Side-chain changes in an antibody Fv directed at a phage tail collar domain

The target is a phage tail collar domain-containing protein from Pseudomonadaceae: MSKVLEMWEHMPGVEVVYAVSATPPAGWLLCDGSPLTAGTADNLRDLLIANGNPFGVSGADPLLPDRSGESLPYIIKA

The starting binder is an antibody Fv, with heavy-chain and light-chain variable domains: VH: QVQLVQSGAEVKKPGASVKVSCKAFGYILTFFFIHWVRQAPGQGLEWVGWINPDSGETNYAQKFQGRVTMTRDTSISTAYMELSRLRSDDTAVYYCARSAPRRYRLKIWGQGTMVTVSS VL: DIQMTQSPSSVSASVGDRVTIACRASESISTALNWYQQRPGKAPQLLIYAAAYLASGVPSRFSGSGSGTDFTLTINSLQPEDFATYYCQQDYSLPLTFGGGTKLEIK

Here is the predicted structure of the unmutated complex.
């Protein structure tokens, strides 16, 4: 297991380019603008809410960043 | 620059088939879904279906089931839509468009391919 | 299938006018509603996603609102380049469906 992955476990909200596929590794979500419903990625969800939902909302649910217009997939640590 | 470039206009007789291509530039085809949307002259937009170019999985609108086949060739970064048993009411501009997997906002569009079906 | 109904089907307006276009879904789609602009002879372009959020590069005179079944697109202070056809589209469930379009013409 990569030492880099251990460091990221404590950094919800870090967004990076993921050049190898559109299937995120465990603990990461694709930045496709999807709403974050309660129960699946609550560390990230709570962080987005606490920071004023910088990527928008769908009802009570914060949205992920939407990077689907870019040339590479983007992922965000949940 | 991310773009989708489609094959040229086609004129077909009823009963024939047409295969439209959509070549992706500036990104790797397998990272995003390709949708096909058509527009008859003077009419609105109609979703035909999508392909996941990574897996080859497809989803077609019920209206086109049995007549449409969506494929891709990742080695040349190209998606295809083939429509068979053409009728005059298939006359339309056919667009390809790109979205993220599972979130179907159509952000990048091809220029469109006019398909004319006439006797 | 979720039917999307747009109104009006066309509107005639002058540069500087405010225009509002309505879109109604046949069942709740939450905020899974996108708006597209199509200029004559061109492919559609995404204007608004998730009912209310402007796509990159879209001028602030465009705004969207709504949730559930009733949605609006508002264009404040029309410009010459805004004369086009506008479509709503739901991405809540498959099949994806579009409204019938609203053609915005210069008076």
């Amino acid at each position: 297991m990569s030492k880099v992955l251990e460091m990221w476990e404590h950094m919800p909200g870090v967004e990076v380019v993921y050049a190898v596929s559109a299937t995120p590794p465990a603990g990461w979500l694709l930045c496709d603008g999807s709403p974050l419903t309660a129960g699946t990625a609550d560390n990230l969800r709570d962080l987005l809410i606490a920071n004023g939902n910088p990527f928008g909302v769908s009802g009570a649910d914060p949205l992920l960043p939407d990077r689907s217009g870019e040339s590479l997939p983007y992922i965000i640590k949940a | 620059q991310v773009q989708l470039v489609q094959s040229g206009a086609e004129v077909k007789k009823p009963g024939a088939s047409v295969k439209v291509s959509c070549k992706a530039f500036g990104y790797i085809l397998t990272f995003f879904f390709i949708h096909w949307v058509r527009q008859a002259p003077g009419q609105g937009l109609e979703w035909v279906g999508w392909i996941n170019p990574d897996s080859g999985e497809t989803n077609y609108a019920q209206k086109f089931q049995g007549r449409v086949t969506m494929t891709r060739d990742t080695s040349i970064s190209t998606a295809y839509m083939e429509l068979s048993r053409l009728r005059s009411d298939d006359t339309a501009v056919y667009y390809c468009a790109r979205s993220a997997p599972r979130r179907y906002r159509l952000k990048i569009w091809g220029q469109g391919t006019m398909v004319t079906v006439s006797s | 299938d979720i039917q999307m109904t747009q109104s009006p089907s066309s509107v005639s307006a002058s540069v500087g006018d405010r225009v509002t276009i309505a879109c109604r879904a046949s069942e709740s789609i939450s905020t899974a509603l996108n708006w597209y602009q199509q200029r004559p002879g061109k492919a559609p372009q995404l204007l608004i996603y998730a009912a209310a959020y402007l796509a990159s590069g879209v001028p602030s005179r465009f705004s969207g609102s709504g949730s559930g079944t009733d949605f609006t697109l508002t264009i404040n202070s029309l410009q010459p380049e805004d004369f086009a056809t506008y479509y709503c589209q739901q991405d809540y469930s498959l099949p994806l469906t579009f409204g019938g379009g609203t053609k915005l013409e210069i008076k």

The site consists almost entirely of target loops: A19 to A22, D32 to P35, a patch around F55, G56, S58 and L63, and a stretch from D66 to P73. A strand contributes target L30. At the start, the heavy-chain CDR-H1 loop lies against target V20, S21, S68 and S71 to P73, while the strongly basic CDR-H3 meets target D32, D66 and their surroundings. The light chain covers the patch around target S58. Residues are numbered sequentially along each chain, without an antibody numbering scheme. All structures and binding effects described here are computed, and none is measured.

The first mutant carries light-chain Y53V, and computed binding goes up. The tyrosine, in CDR-L2, rests against target G56 and L63 and hydrogen bonds to the backbone of V57, whereas valine only grazes this patch. Light-chain S30 also loses its hydrogen bond to target S58. Elsewhere, heavy-chain R103 gains a hydrogen bond and packing with target S34, and heavy-chain K107 reaches the backbone of target D66. The smaller residue may let CDR-H3 settle more favorably. This mutant becomes the working design, the basis and reference for further changes.

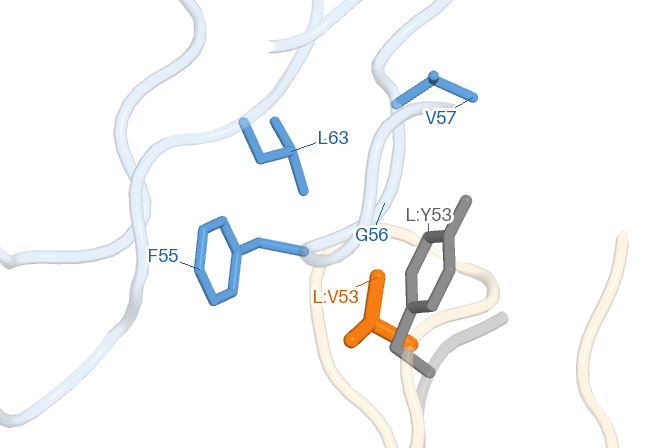
Light-chain Y53V, with the old side chain in gray, the new one in orange, and target F55, G56, V57 and L63 in blue. Only one of the repeated predictions is pictured each time, with dashes for its possible hydrogen bonds; a bond that most other predictions lack is treated as absent in the text.

With heavy-chain F31R, computed binding goes down sharply. The CDR-H1 phenylalanine lies across target V20, S21, L72 and P73. Arginine keeps most of this packing and hydrogen bonds to the backbone of target A19, but loses L72. Other contacts shift too: heavy-chain F32 moves from target S68 to P73, and heavy-chain R103 trades packing on target S34 for a salt bridge with D32. In this background, the new polar contacts apparently do not repay the loss of an aromatic ring on a largely nonpolar surface.

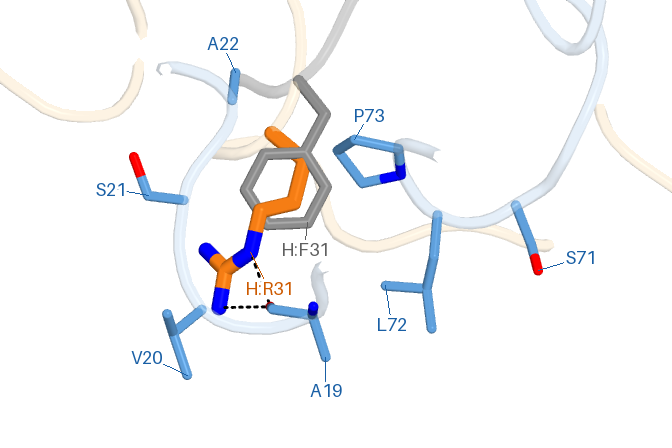
Heavy-chain F31R beside target A19 to A22 and S71 to P73.

Combining heavy-chain F31Y, P101I and R105K sends computed binding far down. The original residues supply the ring over target V20 and P73, a glancing contact with target A22 and L30, and an arginine that pairs with target D66 while hydrogen bonding to the backbone of D32 and G33. Lysine keeps the charge but may be unable to span that network. The mutant cannot be placed reliably on the target, however, and no single change can be blamed.

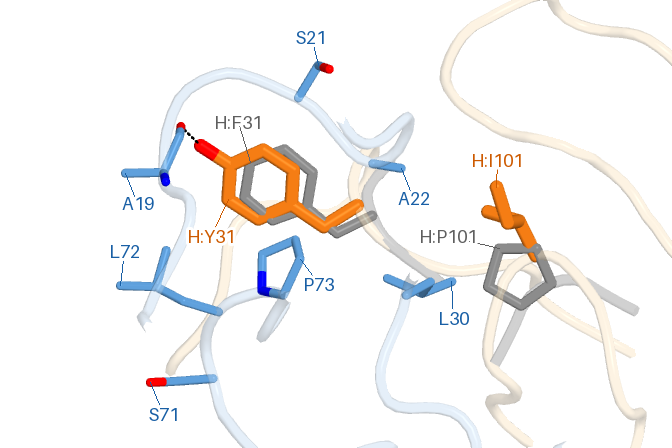
Heavy-chain F31Y and P101I with target A19, S21, A22, L30 and S71 to P73.

The next mutant joins heavy-chain Y27R to light-chain A50V and V53I, and computed binding drops steeply. In the working design, heavy-chain Y27 leans on target S71, and both light-chain residues sit at the edge of contact with target L63. Added bulk in CDR-L2 or added charge in CDR-H1 could be responsible, but the modelled complex is too uncertain to tell.

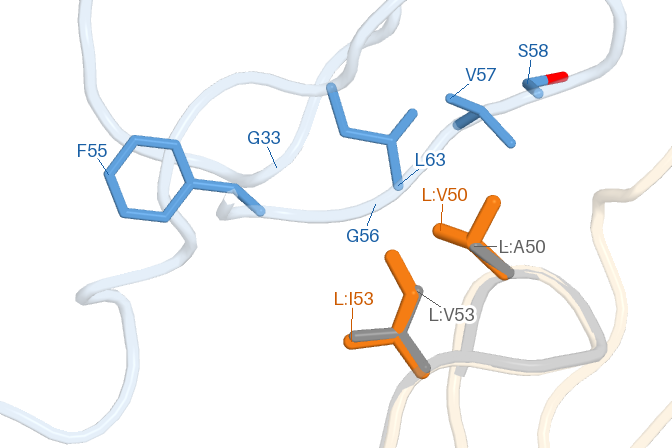
Light-chain V53I and A50V, laid onto the earlier design's pose, with target G33, F55 to S58 and L63.

Heavy-chain G26A, Y27F and R98W together also take computed binding a long way down. The first two positions border target S71, while R98, at the base of CDR-H3, hydrogen bonds to the backbone of target S68 and E70. Tryptophan cannot reproduce arginine's fan of hydrogen bond donors, which makes it a plausible cause, although the changes are not separated and no dependable binding geometry emerges.

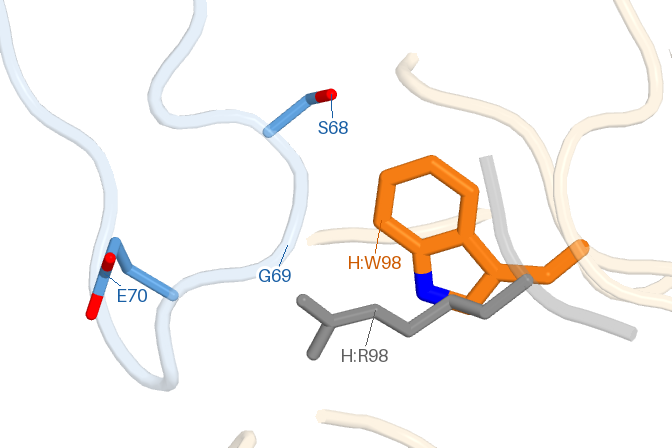
Heavy-chain R98W next to target S68, G69 and E70.

When heavy-chain R98N is made alone, computed binding again goes down sharply, and the Fv has no well-defined position on the target. Asparagine can donate hydrogen bonds, but it is neutral and much shorter than arginine. It probably cannot bridge the backbone of target S68 and E70, so polarity alone seems insufficient here.

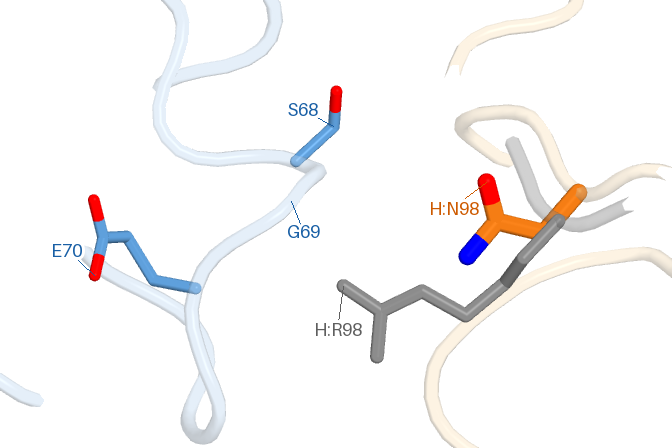
Heavy-chain R98N with target S68, G69 and E70.

Heavy-chain G26Y leaves computed binding about level. Glycine and tyrosine alike only brush target S71, so the added ring appears to find neither a partner nor an obstacle at this edge of CDR-H1. The change is not kept.

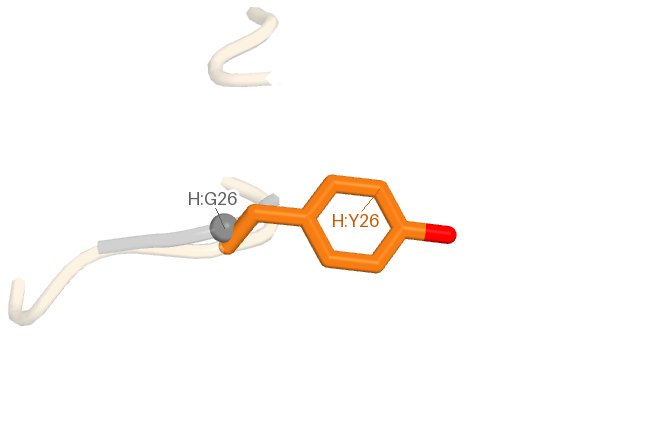
Heavy-chain G26Y, with no target residue near enough to be drawn.

For heavy-chain A100N, computed binding goes down by a wide margin. This CDR-H3 alanine makes only faint contact with target D32 and S68. Asparagine packs against both and hydrogen bonds to target D66, but heavy-chain K107 loses its salt bridge and backbone hydrogen bond to that same aspartate. The likely reading is that a neutral amide displaces a more valuable charged partner, so that a local gain costs the interface as a whole.

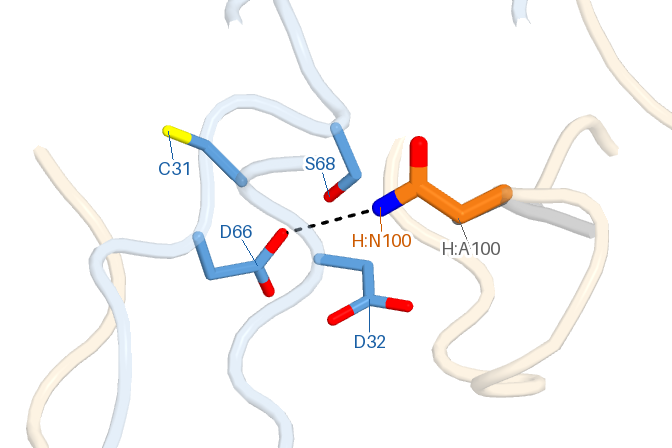
Heavy-chain A100N among target C31, D32, D66 and S68.

A mutant bearing heavy-chain Y27D, F32L and R105K shows a large fall in computed binding. It removes the aromatic rings that meet target S71 and S68 and replaces an arginine partner of target D66. Its predicted placement is too doubtful to yield new contacts. Both mutants containing R105K fare poorly, but neither isolates that change.

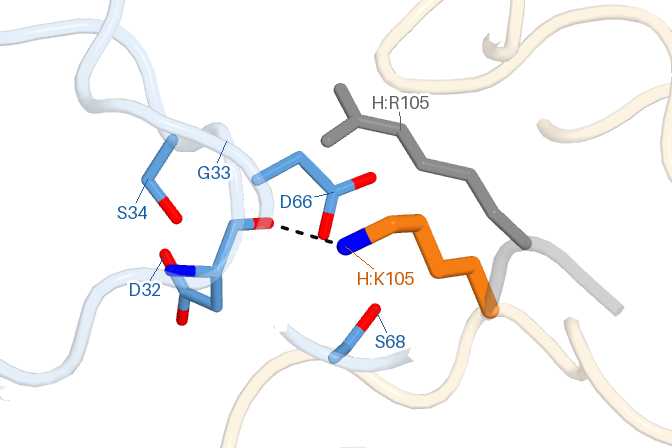
Heavy-chain R105K with target D32, G33, S34, D66 and S68.

Heavy-chain R98I brings computed binding far down. The isoleucine side chain has no donor to offer the backbone of target S68 and E70, and the complex is no longer modelled with confidence. Since a polar and a nonpolar replacement each have this effect alone, the position appears to depend on the reach and charged tip of arginine.

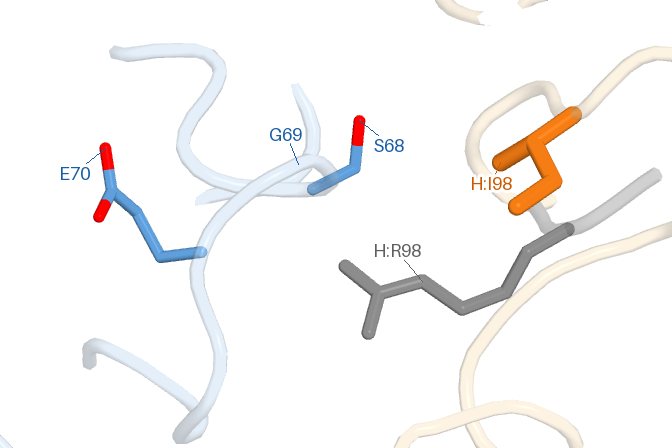
Heavy-chain R98I beside target S68, G69 and E70.

After heavy-chain K107I, computed binding goes down. The CDR-H3 lysine forms a salt bridge with target D66, hydrogen bonds to its backbone and lies against G69. Isoleucine packs against target S68 and G69 but leaves D66 behind, which suggests that nonpolar contact does not fully replace the charge pair.

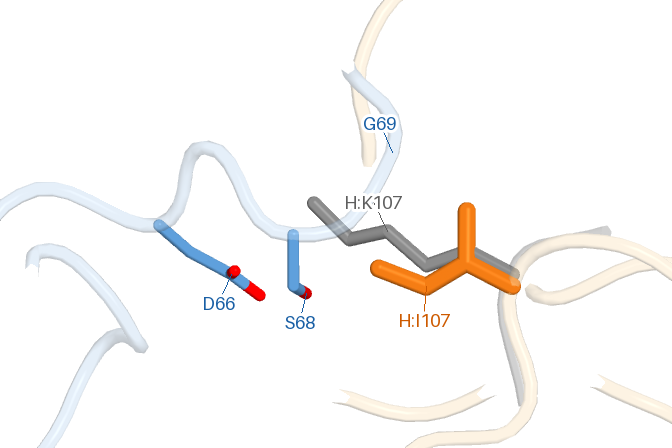
Heavy-chain K107I with target D66, S68 and G69.

With heavy-chain Y27T, computed binding goes up. Tyrosine simply rests on target S71, whereas threonine keeps that contact and adds a hydrogen bond to its backbone. Heavy-chain I28 and F32 now reach target L72, and heavy-chain I108 meets target G69, although heavy-chain R105 lets go of target G33. A short hydroxyl-bearing side chain seems to let CDR-H1 draw closer to this loop. The working design now holds heavy-chain Y27T and light-chain Y53V.

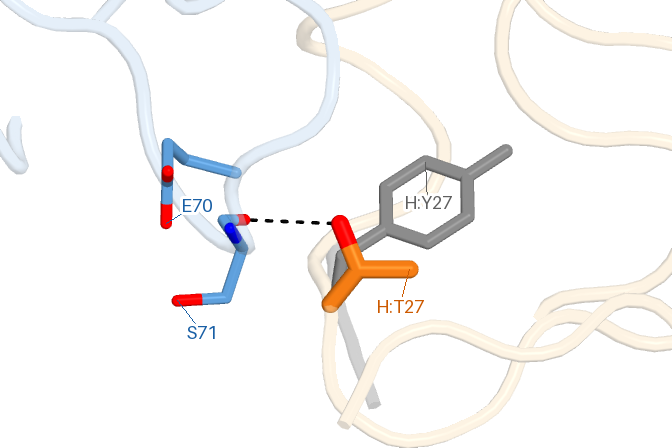
Heavy-chain Y27T next to target E70 and S71.

Heavy-chain K107Q makes computed binding fall steeply. Glutamine hydrogen bonds to target D66, S68 and the backbone of G69, but it cannot form the lysine's salt bridge, and heavy-chain F32 slips away from target L72. As with isoleucine, the missing positive charge is the probable cost, however well the neutral side chain fits.

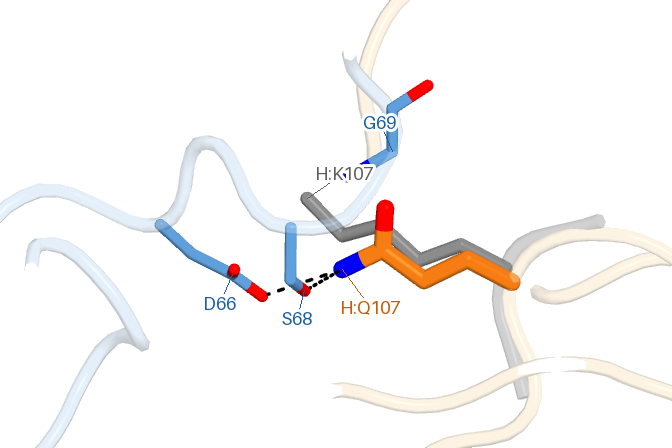
Heavy-chain K107Q beside target D66, S68 and G69.

Heavy-chain T27Y and K107R, together with light-chain V53Y, drive computed binding far down. Arginine preserves the salt bridge to target D66 and hydrogen bonds to S68, but lacks the lysine's backbone bond. The restored tyrosines resume their original contacts, while the packing of heavy-chain I28 and F32 on target L72, and of heavy-chain I108 on target G69, disappears. Undoing both retained changes could explain the result, so the effect of arginine itself remains open.

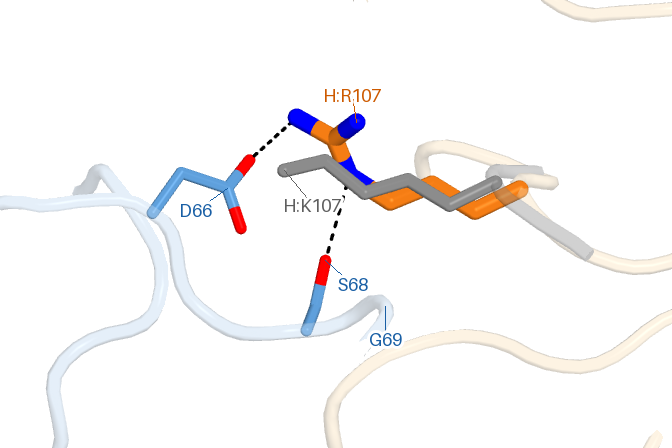
Heavy-chain K107R with target D66, S68 and G69.

In the mutant with heavy-chain T27Y, F31L and R102T, computed binding goes down heavily. Tyrosine gives up the backbone hydrogen bond to target S71. Leucine retains target S21 and P73 but loses A19, V20 and L72, all covered by the phenylalanine. Threonine at heavy-chain position 102, where arginine has no stable partner, touches target L30 and hydrogen bonds to D32, while heavy-chain R103 loses target S34. The losses seem to outweigh the gains, though they cannot be apportioned among the changes.

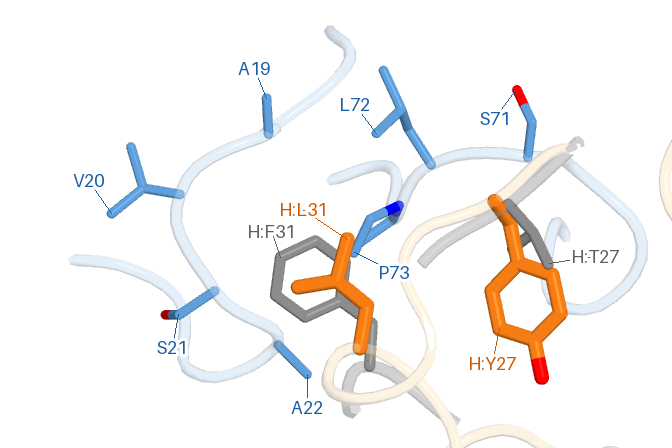
Heavy-chain F31L and T27Y with target A19 to A22 and S71 to P73.

When heavy-chain F31R is combined with light-chain A32D and D91E, computed binding goes up. The arginine gives up target L72 but hydrogen bonds to the backbone of both A19 and V20, while lying along V20, S21 and P73. Heavy-chain F32 gains target S71, and heavy-chain R102 forms a salt bridge with target D32. Neither light-chain position, in CDR-L1 and CDR-L3 respectively, has a lasting target contact before or after, so direct contacts do not explain their role. Because F31R alone is unfavorable in the earlier background, its effect probably depends on the light-chain changes, on heavy-chain T27, or on both. All three changes enter the working design.

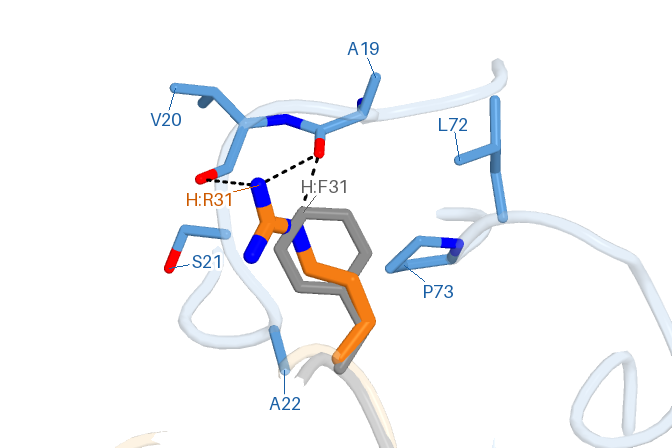
Heavy-chain F31R with target A19 to A22, L72 and P73.

Heavy-chain P101I moves computed binding down. Proline sits against target L30, whereas isoleucine contacts A22 instead. Heavy-chain R31 and F32 gain some packing, but heavy-chain R102 loses its salt bridge to target D32. The rigid proline may hold CDR-H3 in a shape that presents this neighboring arginine.

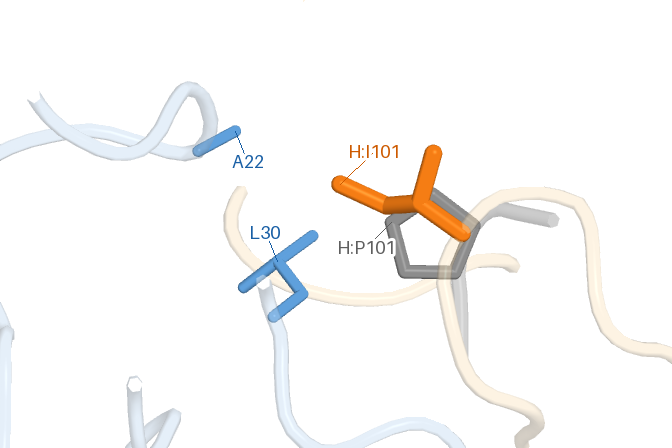
Heavy-chain P101I with target A22 and L30.

With heavy-chain F32M, R98Q and R103Q, computed binding goes far down. The changes remove the ring against target S68, S71 and L72, the arginine bonded to the backbone of target S68 and E70, and the arginine lying on target D32 and S34. No trustworthy arrangement is predicted. The single changes at heavy-chain R98 make that position a likely contributor, without clearing the others.

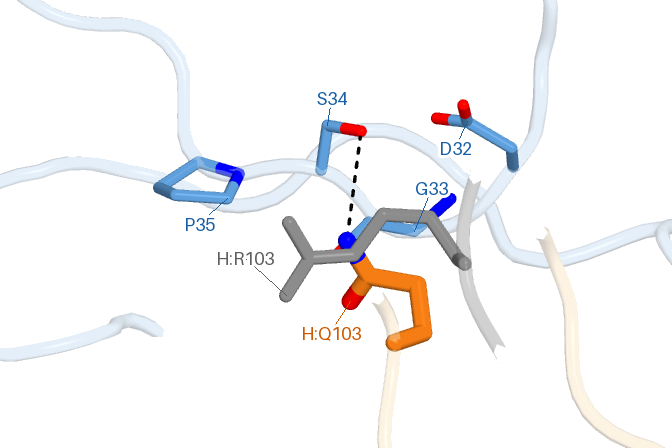
Heavy-chain R103Q beside target D32, G33, S34 and P35.

The best design overall carries heavy-chain Y27T and F31R with light-chain A32D, Y53V and D91E. Its computed binding is far above that of the starting Fv, and its interface is predicted with confidence.

Its sequence is: VH: QVQLVQSGAEVKKPGASVKVSCKAFGTILTRFFIHWVRQAPGQGLEWVGWINPDSGETNYAQKFQGRVTMTRDTSISTAYMELSRLRSDDTAVYYCARSAPRRYRLKIWGQGTMVTVSS VL: DIQMTQSPSSVSASVGDRVTIACRASESISTDLNWYQQRPGKAPQLLIYAAAVLASGVPSRFSGSGSGTDFTLTINSLQPEDFATYYCQQEYSLPLTFGGGTKLEIK

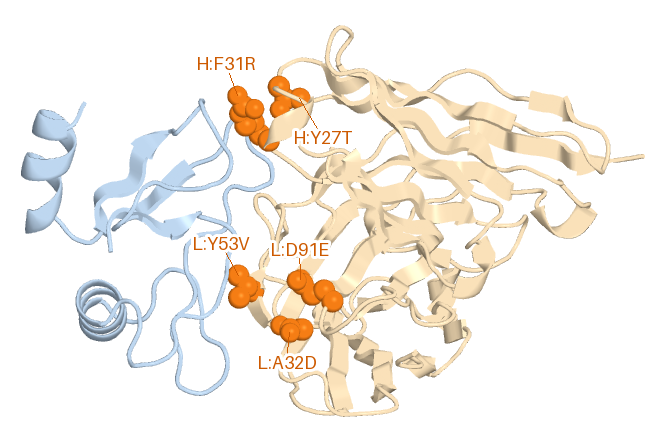
The whole final complex, with the target in pale blue, the binder in pale orange and the side chains that differ from the start as orange spheres.

Taken together, the predictions favor a binder that answers the target's aspartates with positive charge and its exposed loop backbone with hydrogen bonds. The clearest preferences are arginine at heavy-chain position 98, for the backbone of target S68 and E70, and lysine at heavy-chain position 107, for target D66. Heavy-chain R102, R103 and R105 extend this basic surface over target D32, S34 and D66, although none is tested alone. Within the same loop, the predictions prefer a small alanine at position 100 and proline at 101.

In CDR-H1, they favor threonine at heavy-chain position 27 against target S71, with heavy-chain I28 and F32 covering target L72. Heavy-chain position 31 accommodates phenylalanine, while arginine is favored only in the company of the other final changes. On the light chain, compact valine is preferred to tyrosine at position 53, and T31 maintains the contact with target S58. For predicted binding, the changes to avoid are replacing heavy-chain R98, neutralizing heavy-chain K107, and adding side chains whose new contacts come at the expense of the salt bridges to target D66 or D32.